A nanobody against a Planctomycetia 8-oxo-dGTP diphosphatase

A surface that mixes charged side chains, hydrophobic patches and exposed backbone poses a difficult chemical problem: a binder must cover the greasy parts while compensating polar groups for the water they lose. The 8-oxo-dGTP diphosphatase from Planctomycetia presents such a site, here to a nanobody of 121 residues. All structures and binding outcomes below are computational predictions, and none has been measured.

The target sequence is: MSEIKKIAIAVVEDNGRFLVGPRCSDDPLNGLNEFPGGKVEPGETVVAAAIRECNEEAGIEVRAVGFYPMTIHHYDHVSVELNFIACVPAGESELQNEFRWIERELLAEYAFPEGNAEILATLANQTTPKPLF

The starting nanobody is: QVQLQESGGGLVQAGGSLRLSCAASRSLFNFLSMNWYRQPPGMQRELVATITDSGTINYADSVKGRFTISRDRARNTVYLQMNSLKPEDTGVYYCNALDLIGNGGDPRHYWGQGTQVTVSS

Here is the predicted structure of the unmutated complex.
Amino acid sequence: MSEIKKIAIAVVEDNGRFLVGPRCSDDPLNGLNEFPGGKVEPGETVVAAAIRECNEEAGIEVRAVGFYPMTIHHYDHVSVELNFIACVPAGESELQNEFRWIERELLAEYAFPEGNAEILATLANQTTPKPLF
Amino acid sequence: QVQLQESGGGLVQAGGSLRLSCAASRSLFNFLSMNWYRQPPGMQRELVATITDSGTINYADSVKGRFTISRDRARNTVYLQMNSLKPEDTGVYYCNALDLIGNGGDPRHYWGQGTQVTVSS
């Protein structure tokens, strides 16, 4: 039996633009761009976590509208599940922590961690997220 | 940066006991798992024991019932209690932490420098 750790990533889209901000960290990913996201807390759904992380990290309220393809990584006795939640803005907000909107076509010109390669390819291919039901 | 520092290795007679310690520079709550590996002379490094963030524990078959992994979250320390030691337990023991960096699921292993365990017959 593998323990599963769930990560929720909010892919927030507004008129063909995506919400992205620079990573501030003490690891090799410092200064690279990423989507809002983080660990799913006990008793929390992946959708709720994506919405919460948007508010905490970027200061924006969002509504979830779908799912992009999920990814699972396996490491001995732990599996990591990456959940990409398609979101849209749900009201006016003042963005925080240098988050800003980047056009779909320009995403490839920005530096992202290698672990984002699959979601960036998905967005570049204009893949439609699976709707919530 | 994550730093791991092992201690507690040494020379011990077969049937004896040792307790290894691994102090982490960050809270253990931040890692997916903490692990002990060993490298016997002339062999590849092998996983000995794992404790996950939730507390799930796994052992290699060769050490089950003799070794016990535990942690002290307040001291950011992981332990390996090794009882009923055999000459084949001889090797360099490494502490290892597995973590994710970034929201894209990038895995990173952090390694200690290793501590020598020698079990004499």
């Amino acid at each position: 039996m593998s323990e599963i750790k769930k990560i929720a990533i909010a892919v927030v889209e507004d008129n063909g633009r995506f919400l992205v901000g620079p990573r501030c960290s003490d690891d090799p990913l410092n200064g690279l761009n990423e989507f809002p996201g983080g660990k799913v807390e006990p008793g929390e759904t992946v959708v709720a976590a994506a919405i919460r992380e948007c508010n905490e990290e970027a200061g924006i309220e969002v509504r979830a509208v779908g799912f992009y393809p999920m990814t699972i990584h396996h490491y001995d006795h732990v599996s990591v599940e990456l959940n990409f939640i398609a979101c849209v803005p749900a009201g006016e907000s003042e963005l925080q922590n240098e988050f800003r909107w980047i056009e779909r076509e320009l995403l490839a010109e920005y530096a992202f961690p290698e672990g984002n390669a699959e979601i960036l390819a998905t967005l570049a291919n204009q893949t439609t997220p699976k709707p919530l039901f | 940066q994550v730093q791991l520092q092992e201690s507690g290795g040494g020379l011990v007679q077969a049937g004896g006991s040792l307790r290894l310690s691994c102090a982490a520079s960050r809270s253990l709550f931040n890692f997916l798992s903490m692990n002990w590996y060993r490298q016997p002379p002339g062999m590849q490094r092998e996983l000995v024991a794992t404790i996950t963030d939730s507390g799930t524990i796994n052992y290699a078959d060769s050490v089950k019932g003799r070794f016990t992994i535990s942690r002290d979250r307040a001291r950011n320390t992981v332990y390996l209690q090794m009882n009923s030691l055999k000459p084949e337990d001889t090797g360099v023991y490494y502490c290892n932490a597995l973590d994710l960096i970034g929201n894209g699921g990038d895995p990173r292993h952090y390694w200690g420098q290793g501590t020598q365990v020698t079990v004499s017959s």

Residues are numbered sequentially along each chain, without an antibody numbering scheme. Each round is compared with the baseline, the best design up to that point.

The first round changes phenylalanine 31 to leucine in CDR1, where the ring has no persistent contact with the target. Predicted binding is stronger, and the mutation enters the baseline. Leucine finds no lasting partner either, and binder Arg108 loses its contact with target Pro28, so the contacts do not explain the gain.

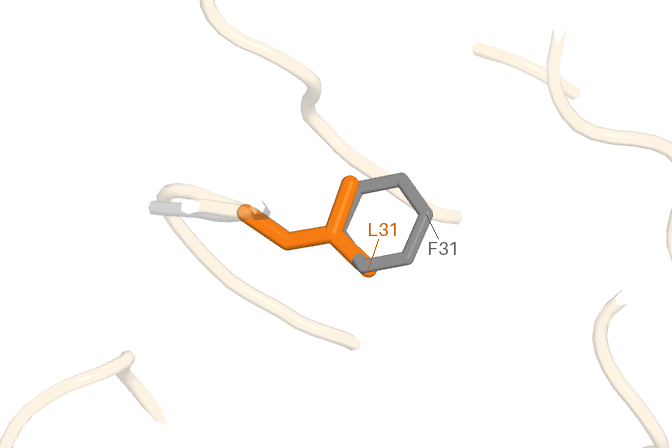
Phenylalanine 31 to leucine, with the old side chain gray and the new one orange; target residues, blue in the close-ups, are too distant to appear here. These views use one predicted model apiece and draw its polar contacts as dashes; some don't hold up in repeat predictions, and the text doesn't count them.

The next round changes asparagine 103 to glutamine and glycine 104 to phenylalanine in CDR3. Asn103 hydrogen-bonds to target Glu34, Glu57 and the Phe35 backbone, while Gly104 grazes target Ile9, Glu34, Leu82, Gly115 and Asn116. The predicted effect is strongly negative, and the pair is discarded. No reliable bound arrangement emerges. A longer amide could misalign the hydrogen bonds, or the ring could crowd the site, but the two cannot be separated.

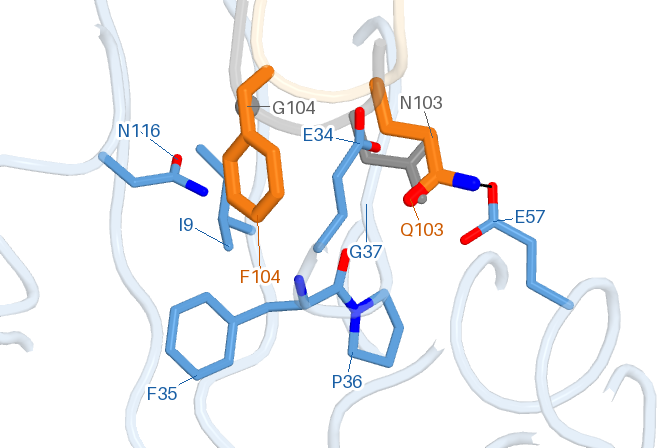
Asparagine 103 to glutamine and glycine 104 to phenylalanine, with target Ile9, Glu34, Phe35, Gly37, Glu57 and Asn116.

Leucine 98 to lysine alters a CDR3 residue that rests against target Tyr75. This mutation is predicted to impair binding severely and is dropped. The complex can no longer be modelled with confidence, plausibly because a charged group is costly to bury where leucine made a nonpolar contact.

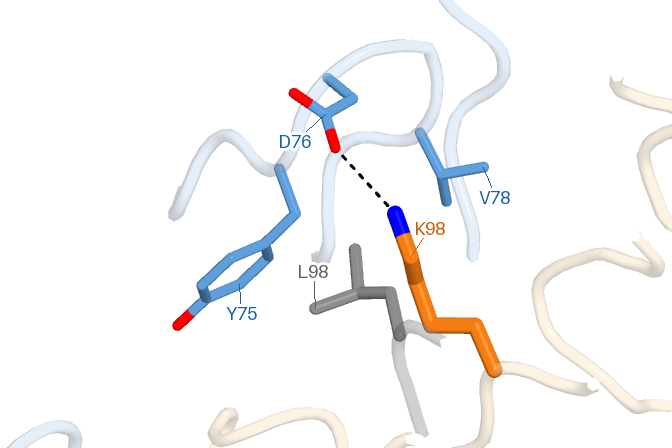
Leucine 98 to lysine, near target Tyr75, Asp76 and Val78.

Nearby, leucine 100 to glycine removes a side chain lying against Ile7 and Val80 on the target's strands. Predicted binding is much weaker, so leucine stays. Again the nanobody has no dependable placement. Glycine presumably leaves the hydrophobic patch uncovered and may also loosen the loop.

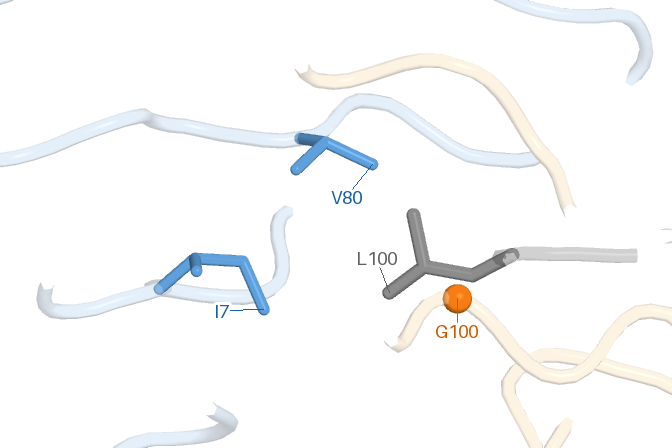
Leucine 100 to glycine, beside target Ile7 and Val80.

The fifth round combines serine 54 to glycine in CDR2 with leucine 98 to phenylalanine. Ser54 hydrogen-bonds to target Glu3 through both backbone and hydroxyl, and Leu98 contacts target Tyr75. The modelled interface improves, and both mutations are carried forward. Gly54 keeps the backbone bond, suggesting that the hydroxyl is dispensable, and Phe98 stays against Tyr75. An aromatic partner may suit that tyrosine, although neither mutation can be credited alone.

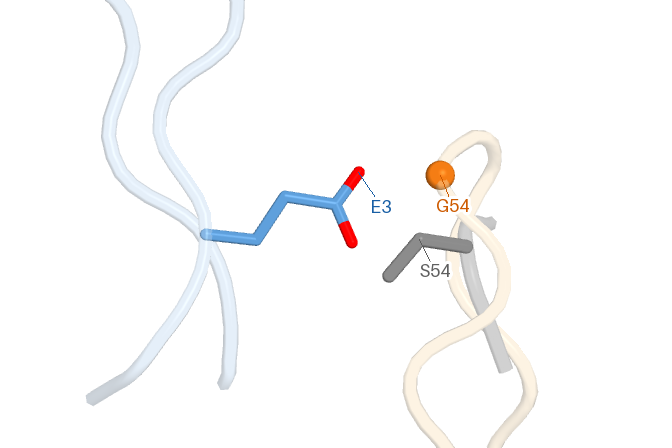
Serine 54 to glycine, with target Glu3.

Proline 107 to valine changes another CDR3 residue in contact with target Tyr75. The predicted effect is positive, and valine joins the baseline. It preserves the tyrosine contact, while binder Leu100 gains a contact with target Lys39 and binder Asp106 loses its hydrogen bond to the target's Gly115 backbone. Releasing proline's constraint may let the loop settle while keeping a nonpolar group against the tyrosine.

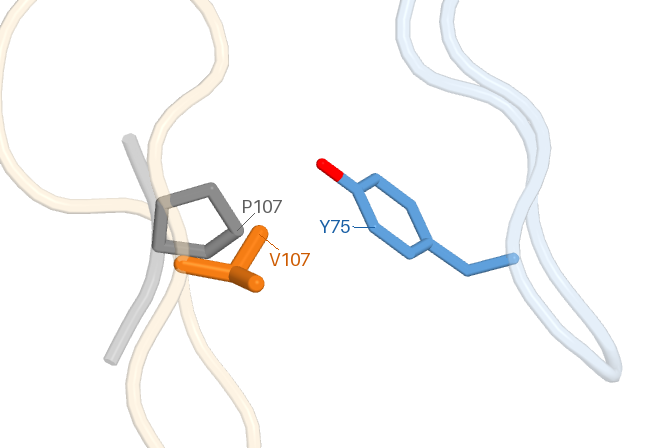
Proline 107 to valine, against target Tyr75.

The seventh round changes threonine 52 to glycine and threonine 56 to arginine in CDR2, along with asparagine 103 to methionine. Thr52 hydrogen-bonds to target Glu3 and touches His77, Thr56 only brushes Glu3, and Asn103 bonds to target Glu34 and the backbone of Phe35 and Gly37. The modelled interface deteriorates, and the baseline stands. Arg56 reaches target Met1 and Glu3, but Gly52 and Met103 cannot make side-chain hydrogen bonds like those they replace. These losses probably outweigh the added contacts, though no single mutation is isolated.

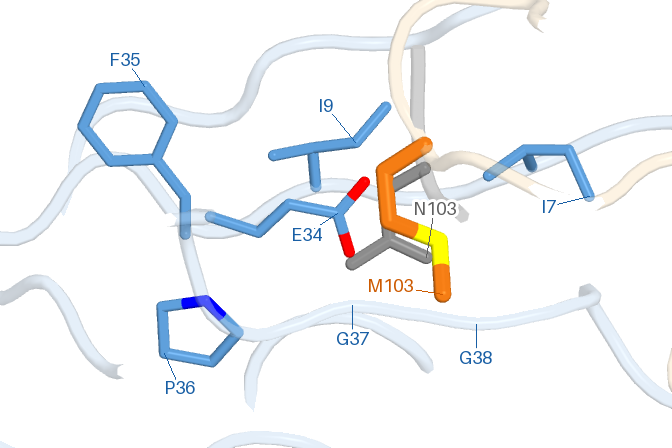
Asparagine 103 to methionine, among target Ile7, Ile9, Glu34, Phe35, Gly37 and Gly38.

Asparagine 58 to tyrosine replaces a CDR2 amide that touches and hydrogen-bonds to target His77. Predicted binding is essentially unchanged, and the mutation is not adopted. Tyrosine lies against the histidine without the hydrogen bond, so either that bond matters little or the ring compensates.

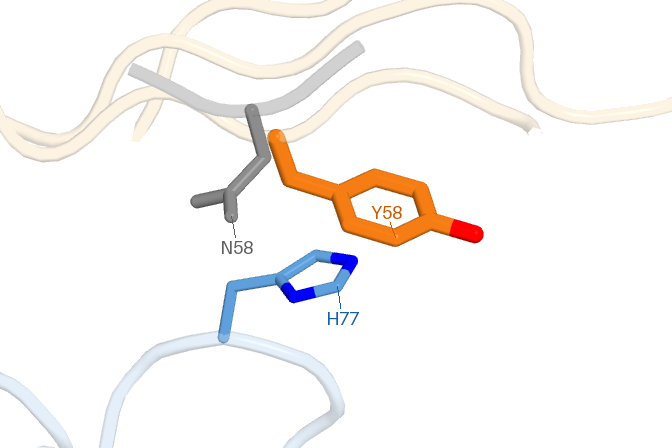
Asparagine 58 to tyrosine, next to target His77.

Asparagine 58 to glutamine lengthens the same partner of target His77. The predicted effect is neutral, and asparagine remains. Glutamine retains both the contact and the hydrogen bond, which supports the view that this position is tolerant.

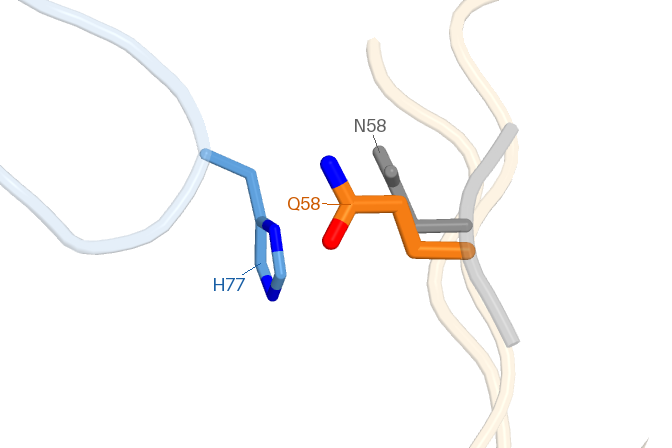
Asparagine 58 to glutamine, next to target His77.

The tenth round changes threonine 52 to aspartate, at the residue that bonds to target Glu3 and touches His77. Predicted binding is far weaker, and the mutation is rejected. Aspartate forms a salt bridge with target Lys5 but sits close to the equally negative Glu3. Binder Gly54 also loses its bond to Glu3, and binder Asn30 its contacts with target Lys5 and Lys39. Repulsion and lost hydrogen bonds likely cost more than the salt bridge returns.

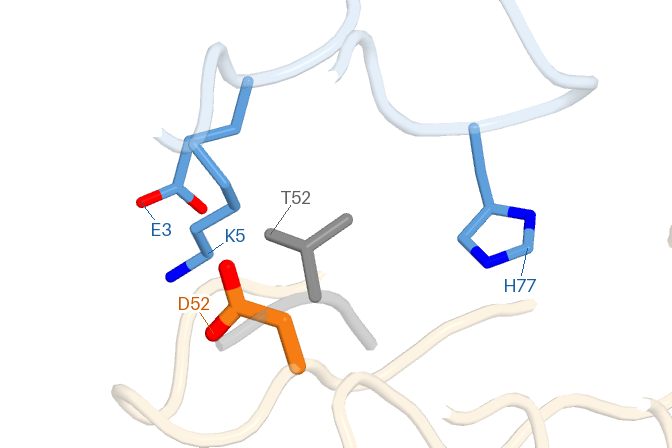
Threonine 52 to aspartate, with target Glu3, Lys5 and His77.

Threonine 56 to serine trims a residue at the fringe of target Glu3. The modelled interface is about as good as before, so threonine is kept. Serine's contact is just as faint, suggesting that the methyl group contributes little.

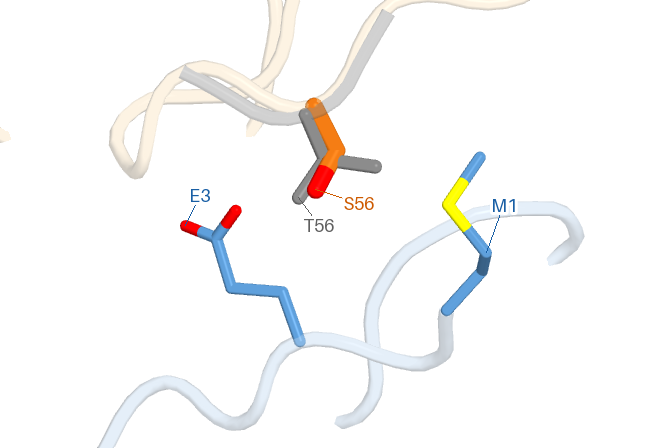
Threonine 56 to serine, near target Met1 and Glu3.

Threonine 52 to methionine puts a long nonpolar chain in place of the residue bridging target Glu3 and His77. It is predicted to impair binding and is set aside. Methionine contacts target Glu3, His77 and Val78, and the binder backbone at positions 55 and 56 gains bonds to Glu3, but binder Asn58 loses its bond to His77. Glycine, aspartate and methionine all forfeit threonine's hydrogen bond to Glu3, which points to a preference for a small neutral donor.

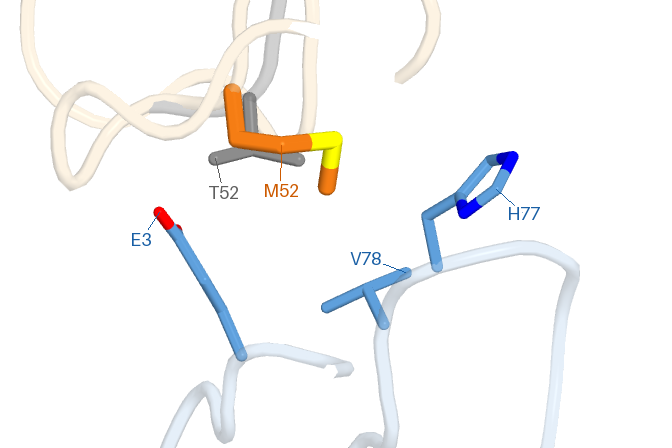
Threonine 52 to methionine, with target Glu3, His77 and Val78.

The thirteenth round changes aspartate 99 to glutamine, glycine 102 to tyrosine and glycine 104 to alanine in CDR3. Asp99 forms a salt bridge with target Lys39, Gly102 skims target Arg23, Leu29 and Glu34, and Gly104 skims target His73, Leu82, Gly115 and Asn116. The predicted effect is negative, and none is retained. Gln99 has no stable partner, and binder Asn30 loses its bonds to target Lys5 and Lys39. Tyr102 meets target Arg23, Leu29, Leu32, Glu34 and Pro113, while Ala104 meets Gly115 and Asn116. The added contact may come at the expense of a loop shape that glycine permits.

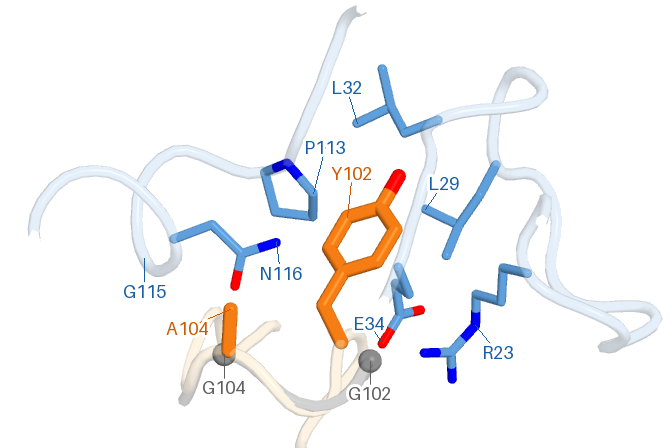
Glycine 102 to tyrosine and glycine 104 to alanine, with target Arg23, Leu29, Leu32, Glu34, Pro113, Gly115 and Asn116.

The following round changes phenylalanine 29 to serine in CDR1, with aspartate 99 to leucine and isoleucine 101 to leucine. Phe29 has no regular target partner, Asp99 pairs with target Lys39, and Ile101 lies against target Asp27 and Leu29. The combination is predicted to improve binding and becomes the baseline. Leu101 keeps isoleucine's contacts, Ser29 grazes Lys39, and Leu99 has no lasting contact. Binder Asn30 lets go of target Lys5 and Lys39, but target Asp26 gains a salt bridge from binder Arg26 and a backbone bond from binder Gln1, and the binder's Leu31 backbone bonds to Lys5. The benefit may lie in this rearrangement. Because the Lys39 salt bridge is expendable here, its loss alone is unlikely to explain the previous round.

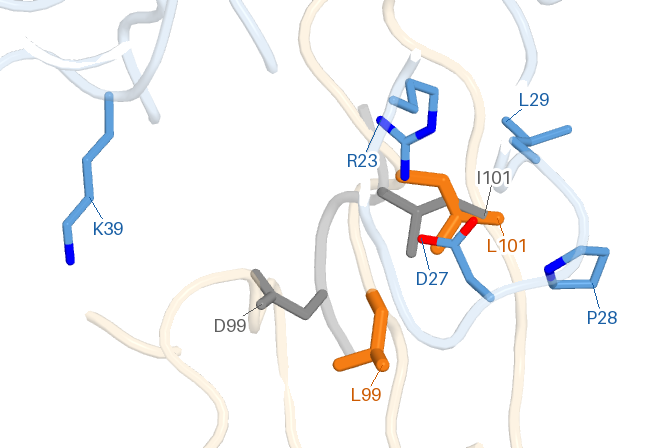
Isoleucine 101 to leucine and aspartate 99 to leucine, with target Arg23, Asp27, Pro28, Leu29 and Lys39.

The fifteenth round changes serine 29 to proline, glycine 102 to glutamine and glycine 104 to tyrosine. The original residues make only glancing contacts with the target: Ser29 with Lys39, Gly102 with Arg23 and Glu34, and Gly104 with His73, Leu82, Gly115 and Asn116. The modelled interface deteriorates sharply, and the baseline is kept. Pro29 has no steady partner, Gln102 contacts target Arg23, Leu29 and Pro113, and Tyr104 lodges among target Ile9, Glu34, Phe35, Phe84, Gly115 and Asn116. Binder Asn103 loses its backbone bond to target Glu34, and binder Gln1 its bond to target Asp26. Bulk may displace the loop tip, consistent with every round that enlarges Gly104, although that change never occurs alone.

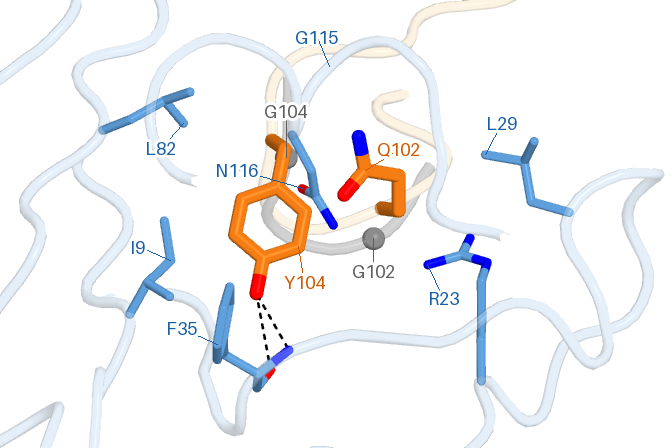
Glycine 104 to tyrosine and glycine 102 to glutamine, with target Ile9, Arg23, Leu29, Phe35, Leu82, Gly115 and Asn116.

The best design overall is that of the fourteenth round, carrying Ser29, Leu31, Gly54, Phe98, Leu99, Leu101 and Val107. Its interface is modelled with confidence, and its predicted binding is much stronger than that of the starting nanobody.

Its sequence is: QVQLQESGGGLVQAGGSLRLSCAASRSLSNLLSMNWYRQPPGMQRELVATITDGGTINYADSVKGRFTISRDRARNTVYLQMNSLKPEDTGVYYCNAFLLLGNGGDVRHYWGQGTQVTVSS

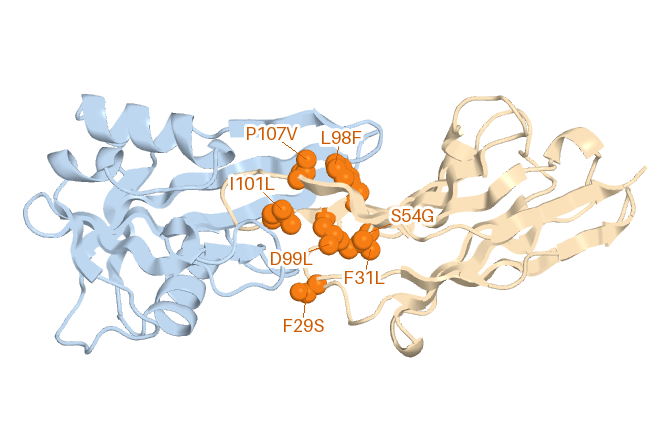
The final complex, with the target pale blue, the binder pale orange and side chains that differ from the start as orange spheres.

For this target, the predictions favor nonpolar CDR3 side chains: leucine at binder position 100 over target Ile7 and Val80, phenylalanine at 98 and valine at 107 against target Tyr75, and an aliphatic residue at 101 beside target Leu29. They favor threonine at 52 to hydrogen-bond with target Glu3 and, less certainly because these positions change only in combination, asparagine at 103 between glycines at 102 and 104, bonding to target Glu34 and Phe35. The final model also pairs binder Asp53 with target Lys5 and binder Arg26 with target Asp26, though neither binder residue is mutated. Binder position 58 tolerates substitution, and 56 accepts serine. The changes to avoid are lysine at 98, loss of the side chain at 100, a negative or long nonpolar residue at 52, and probably added bulk at the CDR3 tip, even when it creates new contacts.